# Design review: a minibinder for an N-acetyltransferase domain

The starting design was an 81-residue helical minibinder against an N-acetyltransferase domain-containing protein from Pseudomonadota.

Target: MPGVYPQVHNLPMNLTFSPAAGSDAEALVAIRIAAMRDSLERIGRFDPQRARDRFLASFDPALCRLIEVDGVNAGFFVVRPQEDHWLLDHLYILPEHQGKGIGAAVLHQVFADADAQRMPVRVGALRGSDSNRFYTRHGFVQADEAEWDIYYVRAPGAATV

Starting binder: SREERARRLRDLVDRYRSTGGRVSPEEMEEAIREAFEGADSWDVYRLLRALGLTDEERRWLSEAIYDAFGDEADGAAAAVR

The two are predicted to dock like this:
């Protein structure tokens, strides 16, 4: 009999992660702008044109995964391999899809993949943003801080809530 | 490489100093992005701290680094809400 094991973070939706294509670039820019607006406005740094230019300058569809909920694009994430760590460079979920455990599901997948390679994961969060609490809840530990950002590391195999 | 990036950052600091801090923000931002394309912004910031800057220089260059990479460093902030 095939086993069904209990899943603490079972979701009541069809959640998939699929590769982006180069043609997704403008849609992903729009998602990023929508996701970051409130945080950047709070610190006086919201600039949609700059946000677009920054994203496009570093966009690599091979590193980008679309987050789809019941066949609808709900966000995206980017993991960049570095020499001695993986950088979680982007994780954006559209406001109407937030608060549903999708971010946790993304981290679960990223951590499973990173652990298979024995790689730590790094992420930065804007000072004072809610993402700081999200990352610490999911096994990230503060490793450094700068003027606008807090830097976190998740060690391979670290426990989450 | 880390050594090459450190050299490029020192060159940017020297340019800032030689102009009395009058390098345009846009020029500095572009130079940082070009020199550090694809880098983890935390690594760039740590290199900045190693340069022995005054507090004013450090603050200004940290702002330029944030302008070049800040959205990437906070790439998941909105996703958790």
């Amino acid at each position: 009999m095939p086993g069904v094991y209990p899943q603490v973070h079972n979701l009541p939706m069809n959640l998939t992660f699929s590769p982006a294509a180069g043609s997704d670039a403008e849609a992903l820019v729009a998602i990023r702008i929508a996701a970051m607006r409130d945080s950047l406005e709070r610190i006086g740094r919201f600039d949609p044109q700059r946000a677009r230019d920054r994203f496009l300058a570093s966009f690599d569809p091979a590193l980008c995964r679309l987050i789809e909920v019941d066949g609808v694009n709900a966000g995206f994430f980017v993991v960049r391999p570095q020499e001695d760590h993986w950088l979680l460079d982007h994780l954006y979920i559209l406001p109407e899809h937030q608060g549903k455990g999708i971010g946790a599901a993304v981290l679960h997948q990223v951590f499973a993949d990173a652990d298979a390679q024995r790689m730590p994961v790094r992420v930065g969060a804007l000072r004072g943003s809610d993402s700081n609490r999200f990352y610490t809840r999911h096994g990230f530990v503060q490793a450094d801080e700068a003027e606008w950002d807090i830097y976190y590391v998740r060690a391979p195999g670290a426990a989450t809530v | 490489s880390r050594e090459e990036r450190a050299r490029r950052l020192r060159d940017l600091v020297d340019r800032y100093r030689s102009t009395g801090g009058r390098v345009s923000p846009e020029e500095m931002e572009e130079a940082i992005r070009e020199a550090f394309e694809g880098a983890d912004s935390w690594d760039v910031y740590r290199l900045l701290r190693a340069l022995g800057l005054t507090d004013e220089e450090r603050r200004w260059l940290s702002e330029a680094i944030y302008d070049a990479f800040g959205d990437e460093a906070d790439g998941a902030a909105a996703a958790v809400r």

The binder's third helix lay against the target's strands, with W42 packed among target residues R122, A143, D144, Y151 and V153, and neighbouring D40 and D43 paired with R122. Its second and fourth helices faced the target's R54 and R45, and its C-terminal loop ran past G124 toward F134. All structures and effects on binding here are computed best guesses, and none was measured.

Each mutant was made from the parent sequence, meaning the best design up to that point. Replacements are always in the binder.

## 1. A73G and A76S

With A73G and A76S, the modelled interaction got far weaker, and the parent sequence stayed. In the binder's C-terminal loop, A73 had made a backbone hydrogen bond with target G124, while A76 had brushed L91, Y92 and S131. The mutant could not be placed reliably, so neither replacement could be singled out.

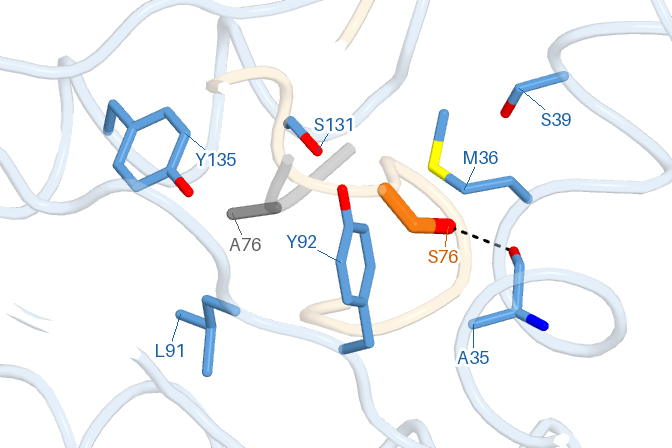
A76S near target L91, Y92 and S131, with the old side chain gray, the new one orange and target residues blue. Throughout, dashed lines are the polar contacts of just the one model drawn; the text goes by what most predictions agree on, which may be fewer bonds.

## 2. R33F and Y66F

R33F with Y66F was expected to be a stronger binder and became the parent sequence. On helix 2, R33 had sat close to the like-charged target R54. F33 instead packed on R54 and A57, and binder E30 gained a salt bridge to R54. On helix 4, F66 kept the tyrosine's contacts with target R45 and W148 and added L126. Relief of repulsion and better nonpolar packing were both plausible causes.

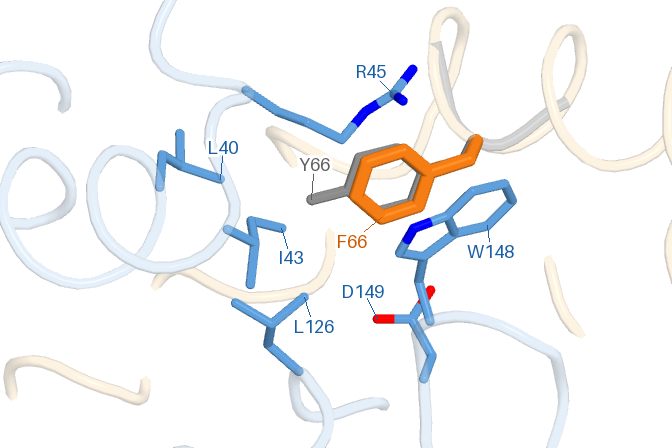
Y66F among target R45, L126 and W148.

## 3. L9M and A76S

The modelled interaction got stronger with L9M and A76S, and both were carried forward. Position 9, in helix 1, made no lasting target contact with either side chain. In this parent, A76 had packed on target L91 and made backbone hydrogen bonds to L91 and S131, whereas S76 only grazed L91, S131 and Y135. Binder F66 gained packing on I43, but E30 lost its salt bridge. These contacts did not readily explain the gain.

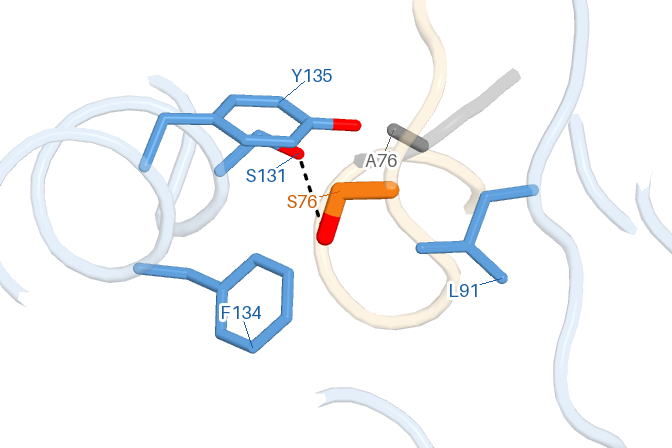
A76S beside target L91, S131 and Y135.

## 4. W42Y and A73Y

W42Y and A73Y gave a much weaker predicted binder, which was dropped. No dependable binding pose emerged. W42 had packed across the target's strands and hydrogen-bonded to D144, and a smaller tyrosine may not have reproduced that fit. Equally, a bulky ring at 73 may have crowded the backbone pairing with target G124.

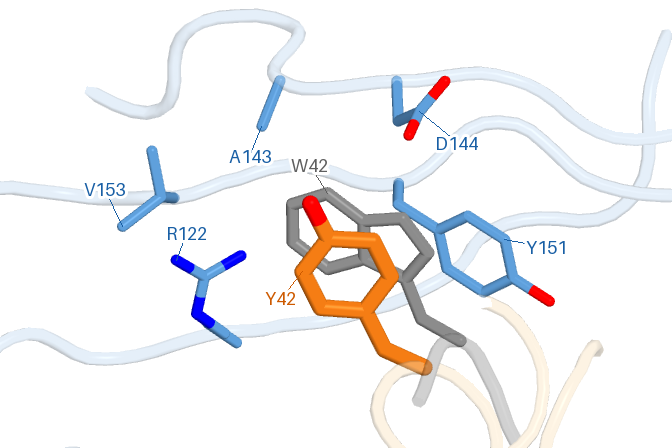
W42Y against target R122, A143, D144, Y151 and V153.

## 5. G70A and R81A

G70A and R81A left the modelled interaction about the same, so the parent sequence was kept. G70 had lacked steady contacts, and A70 just reached target M36, L40 and R45. The terminal R81 had only skimmed Q98, as A81 did G99 and K100. Elsewhere, gains such as a hydrogen bond from binder S41 to target Y151 may have offset losses such as the D67 salt bridge to target R50.

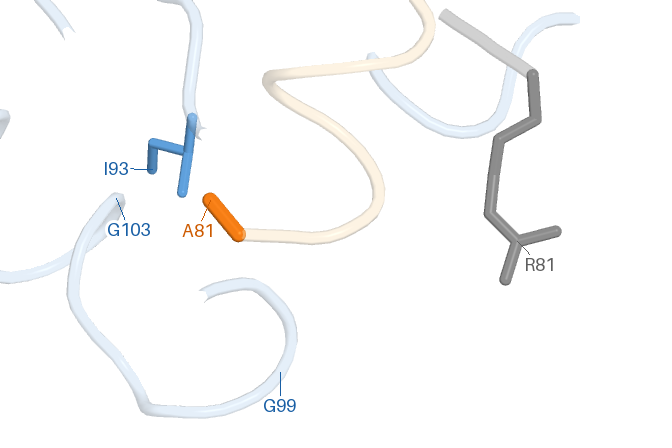
R81A near target I93, G99 and G103, with the old binder laid onto the new pose.

## 6. D74S

D74S alone weakened the modelled interaction and was not kept. In the C-terminal loop, D74 had packed on target M36, A125 and L126 and hydrogen-bonded to S131. Serine made only glancing contact with G124, A125 and D149, and binder D40 lost contacts with Q82 and H85. The shorter, uncharged side chain probably seated the loop less well.

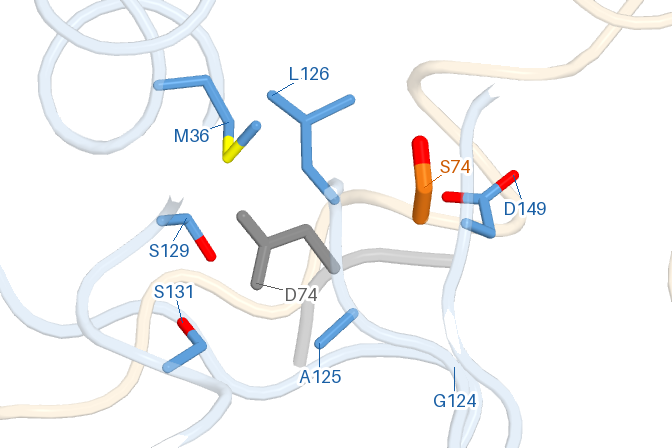
D74S near target M36, A125, L126 and S131.

## 7. A73G

Predicted binding was essentially unchanged by A73G, and the parent sequence stood. The backbone hydrogen bond to target G124 gave way to light contact with V123 and G124, so that bond seemed dispensable here. Since A76S was already present, both replacements from the first mutant were now tolerated together, suggesting that their effect depended on the surrounding sequence.

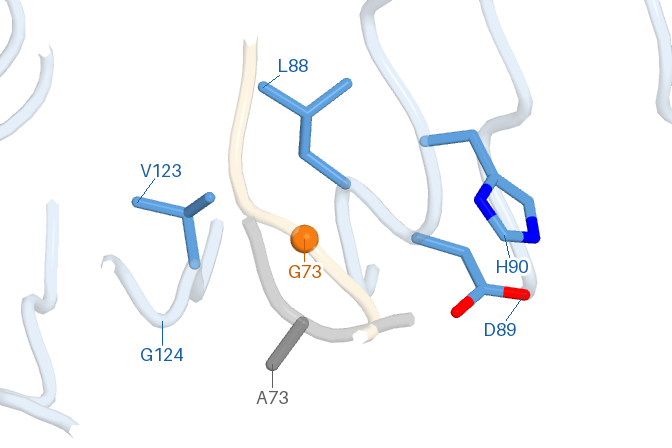
A73G next to target V123 and G124.

## 8. W42V and A73Q

The mutant carrying W42V and A73Q was expected to bind far more weakly and was set aside. Its position on the target was uncertain. Valine could hardly cover the tryptophan's patch, and its side chain could not hydrogen-bond to target D144. As before, however, position 73 had been enlarged beside target G124 at the same time, leaving the cause unresolved.

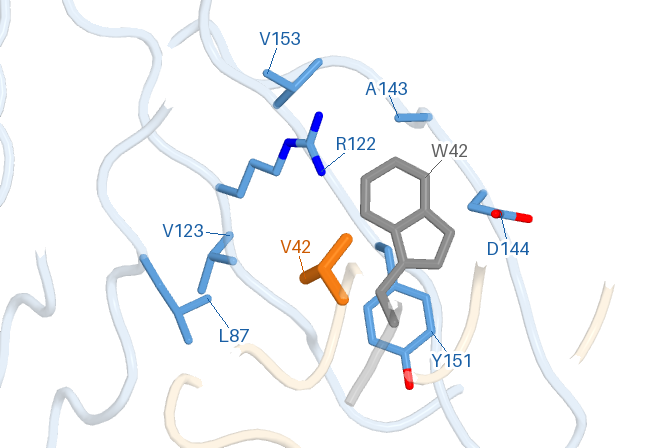
W42V facing target R122, D144, Y151 and V153.

## 9. Y45K and D67Q

Y45K and D67Q sharply weakened the modelled interaction, and neither was retained. Binder Y45, on helix 3, had packed on target A146 and Y151, while D67, on helix 4, had formed salt bridges with target R45 and R50. The mutant found no convincing pose. Losing a ring and an acid while adding positive charge likely suited this arginine-rich site poorly.

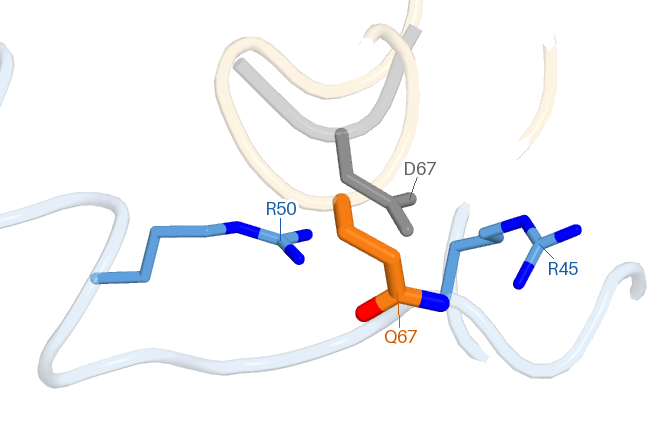
D67Q near target R45 and R50, with the mutant laid onto the earlier design's pose.

## 10. F33D and A79E

A far weaker binder was predicted for F33D with A79E, leaving the parent sequence in place. F33 had packed on target R54 and A57, and A79 had had no stable partner. An aspartate might have paired with R54, yet no trustworthy complex formed in the model. Lost aromatic packing was one possible cause, and the new charge in the binder's tail another.

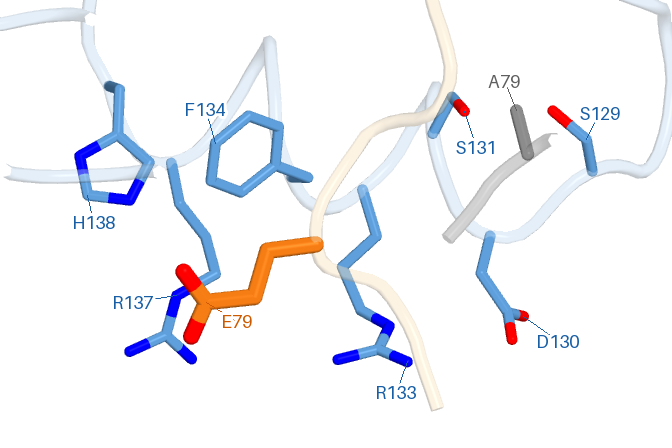
A79E near target D130, R133 and F134, with the mutant laid onto the earlier design's pose.

## 11. D43N and D71E

Under D43N and D71E, the modelled interaction became much weaker, and the pair was discarded. D43 had formed a salt bridge with target R122, which neutral asparagine cannot make. Loop residue D71 had packed on target L40 and hydrogen-bonded to R32 through its backbone. Without a reliable pose, the lost charge and the longer acid could not be judged separately.

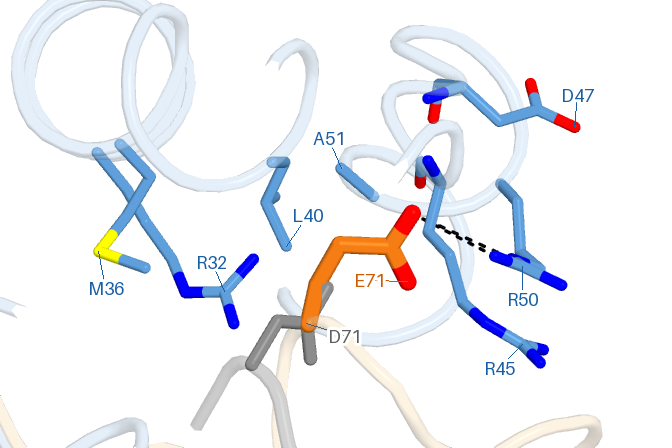
D71E near target R32 and L40.

## 12. D43F and A79G

D43F with A79G was expected to be a far weaker binder and went no further. F43 lost the salt bridge to target R122 and found no steady substitute, while binder G38 and D40 lost their hydrogen bonds to target Q82 and, for D40, H85. G79, unlike the unengaged alanine, lightly touched I93, Q98, G99 and G103. Together with the previous mutant, this suggested a need for negative charge at 43, although that position was never changed alone.

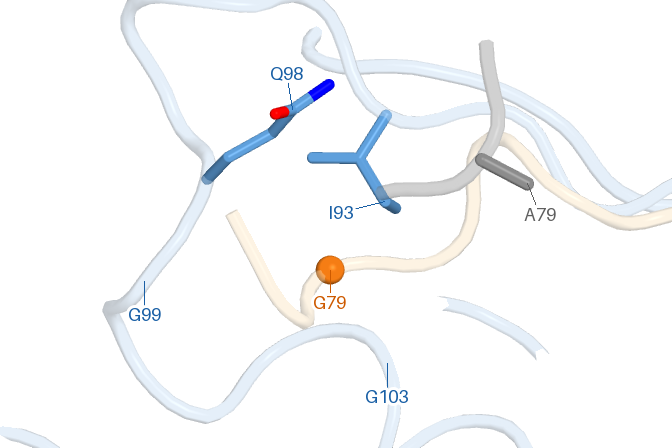
A79G near target I93, Q98, G99 and G103, with the old binder laid onto the new pose.

## 13. G70L

G70L strengthened the modelled interaction and entered the parent sequence. Where glycine had made no steady contact, L70 formed a backbone hydrogen bond to target R32, while binder D71 lost its own. E30 regained its salt bridge to R54, D67 shifted its packing from R50 to target R45, and F66 lost packing on that arginine. Since the new bond used the backbone, leucine may have helped by shaping the loop.

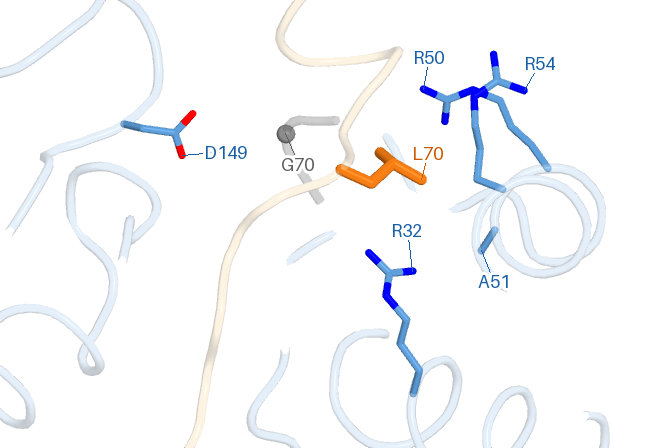
G70L near target R32, R50 and R54.

## 14. S41V and D74S

Predicted binding fell steeply with S41V and D74S, so the parent sequence remained. On helix 3, V41 packed on target Y151, which serine had only brushed. D74 had only grazed M36 and Y92 in this parent, and S74 lay loosely by D89, G124, A125 and D149. Binder V80 gained packing on F134, and E30 lost its bridge to R54. D74S had already been unfavorable alone, but the contacts did not explain the size of this drop.

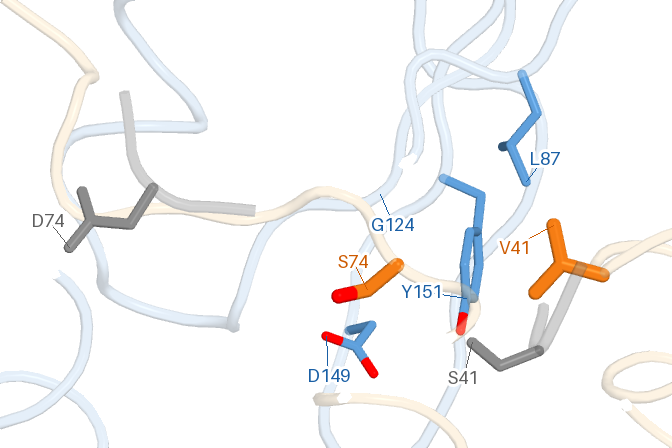
D74S and S41V near target G124, D149 and Y151, with the old binder laid onto the new pose.

## 15. E37R and E63A

E37R and E63A made no clear difference to the modelled interaction and were not adopted. Loop residue 37 traded packing on target S58 for a hydrogen bond to the backbone of A57. On helix 4, A63 still packed on W148 but lost the salt bridge to target R45. Either that bridge mattered little or the new hydrogen bond compensated.

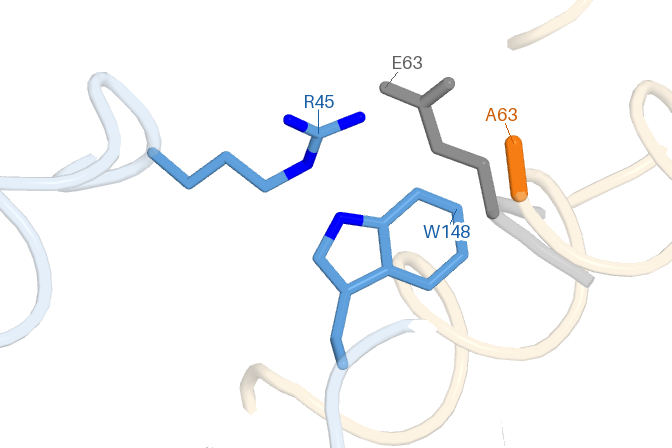
E63A beside target R45 and W148.

## The resulting design and the target's preferences

The best design was mutant 13, carrying L9M, R33F, Y66F, G70L and A76S. It had a confidently modelled interface and was expected to be a far stronger binder than the starting design.

Final binder: SREERARRMRDLVDRYRSTGGRVSPEEMEEAIFEAFEGADSWDVYRLLRALGLTDEERRWLSEAIFDAFLDEADGSAAAVR

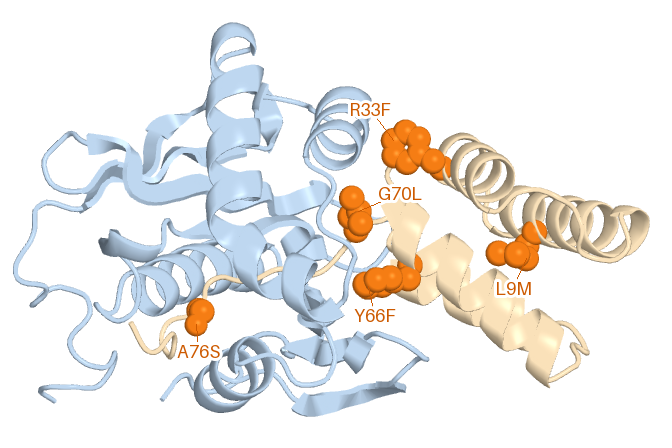
The whole final complex, with the target pale blue, the binder pale orange and side chains that differ from the start as orange spheres.

The predictions favored acidic binder residues facing the target's arginines: D40 and D43 at R122, D67 at R45, and E29 and E30 at R54. They also favored aromatic packing, with W42 across the strands, Y45 on A146, F33 on R54 and A57, and F66 against I43, L126 and W148. Most of these preferences rested on paired replacements or on contacts alone. Single replacements gave the clearest evidence, favoring leucine over glycine at 70 and aspartate over serine at 74, with alanine or glycine acceptable at 73.

On this evidence, the changes to avoid were removing the acid at 43 or 67, losing the ring at 33 or 45, placing positive charge beside target R54, and shrinking W42 while enlarging residue 73.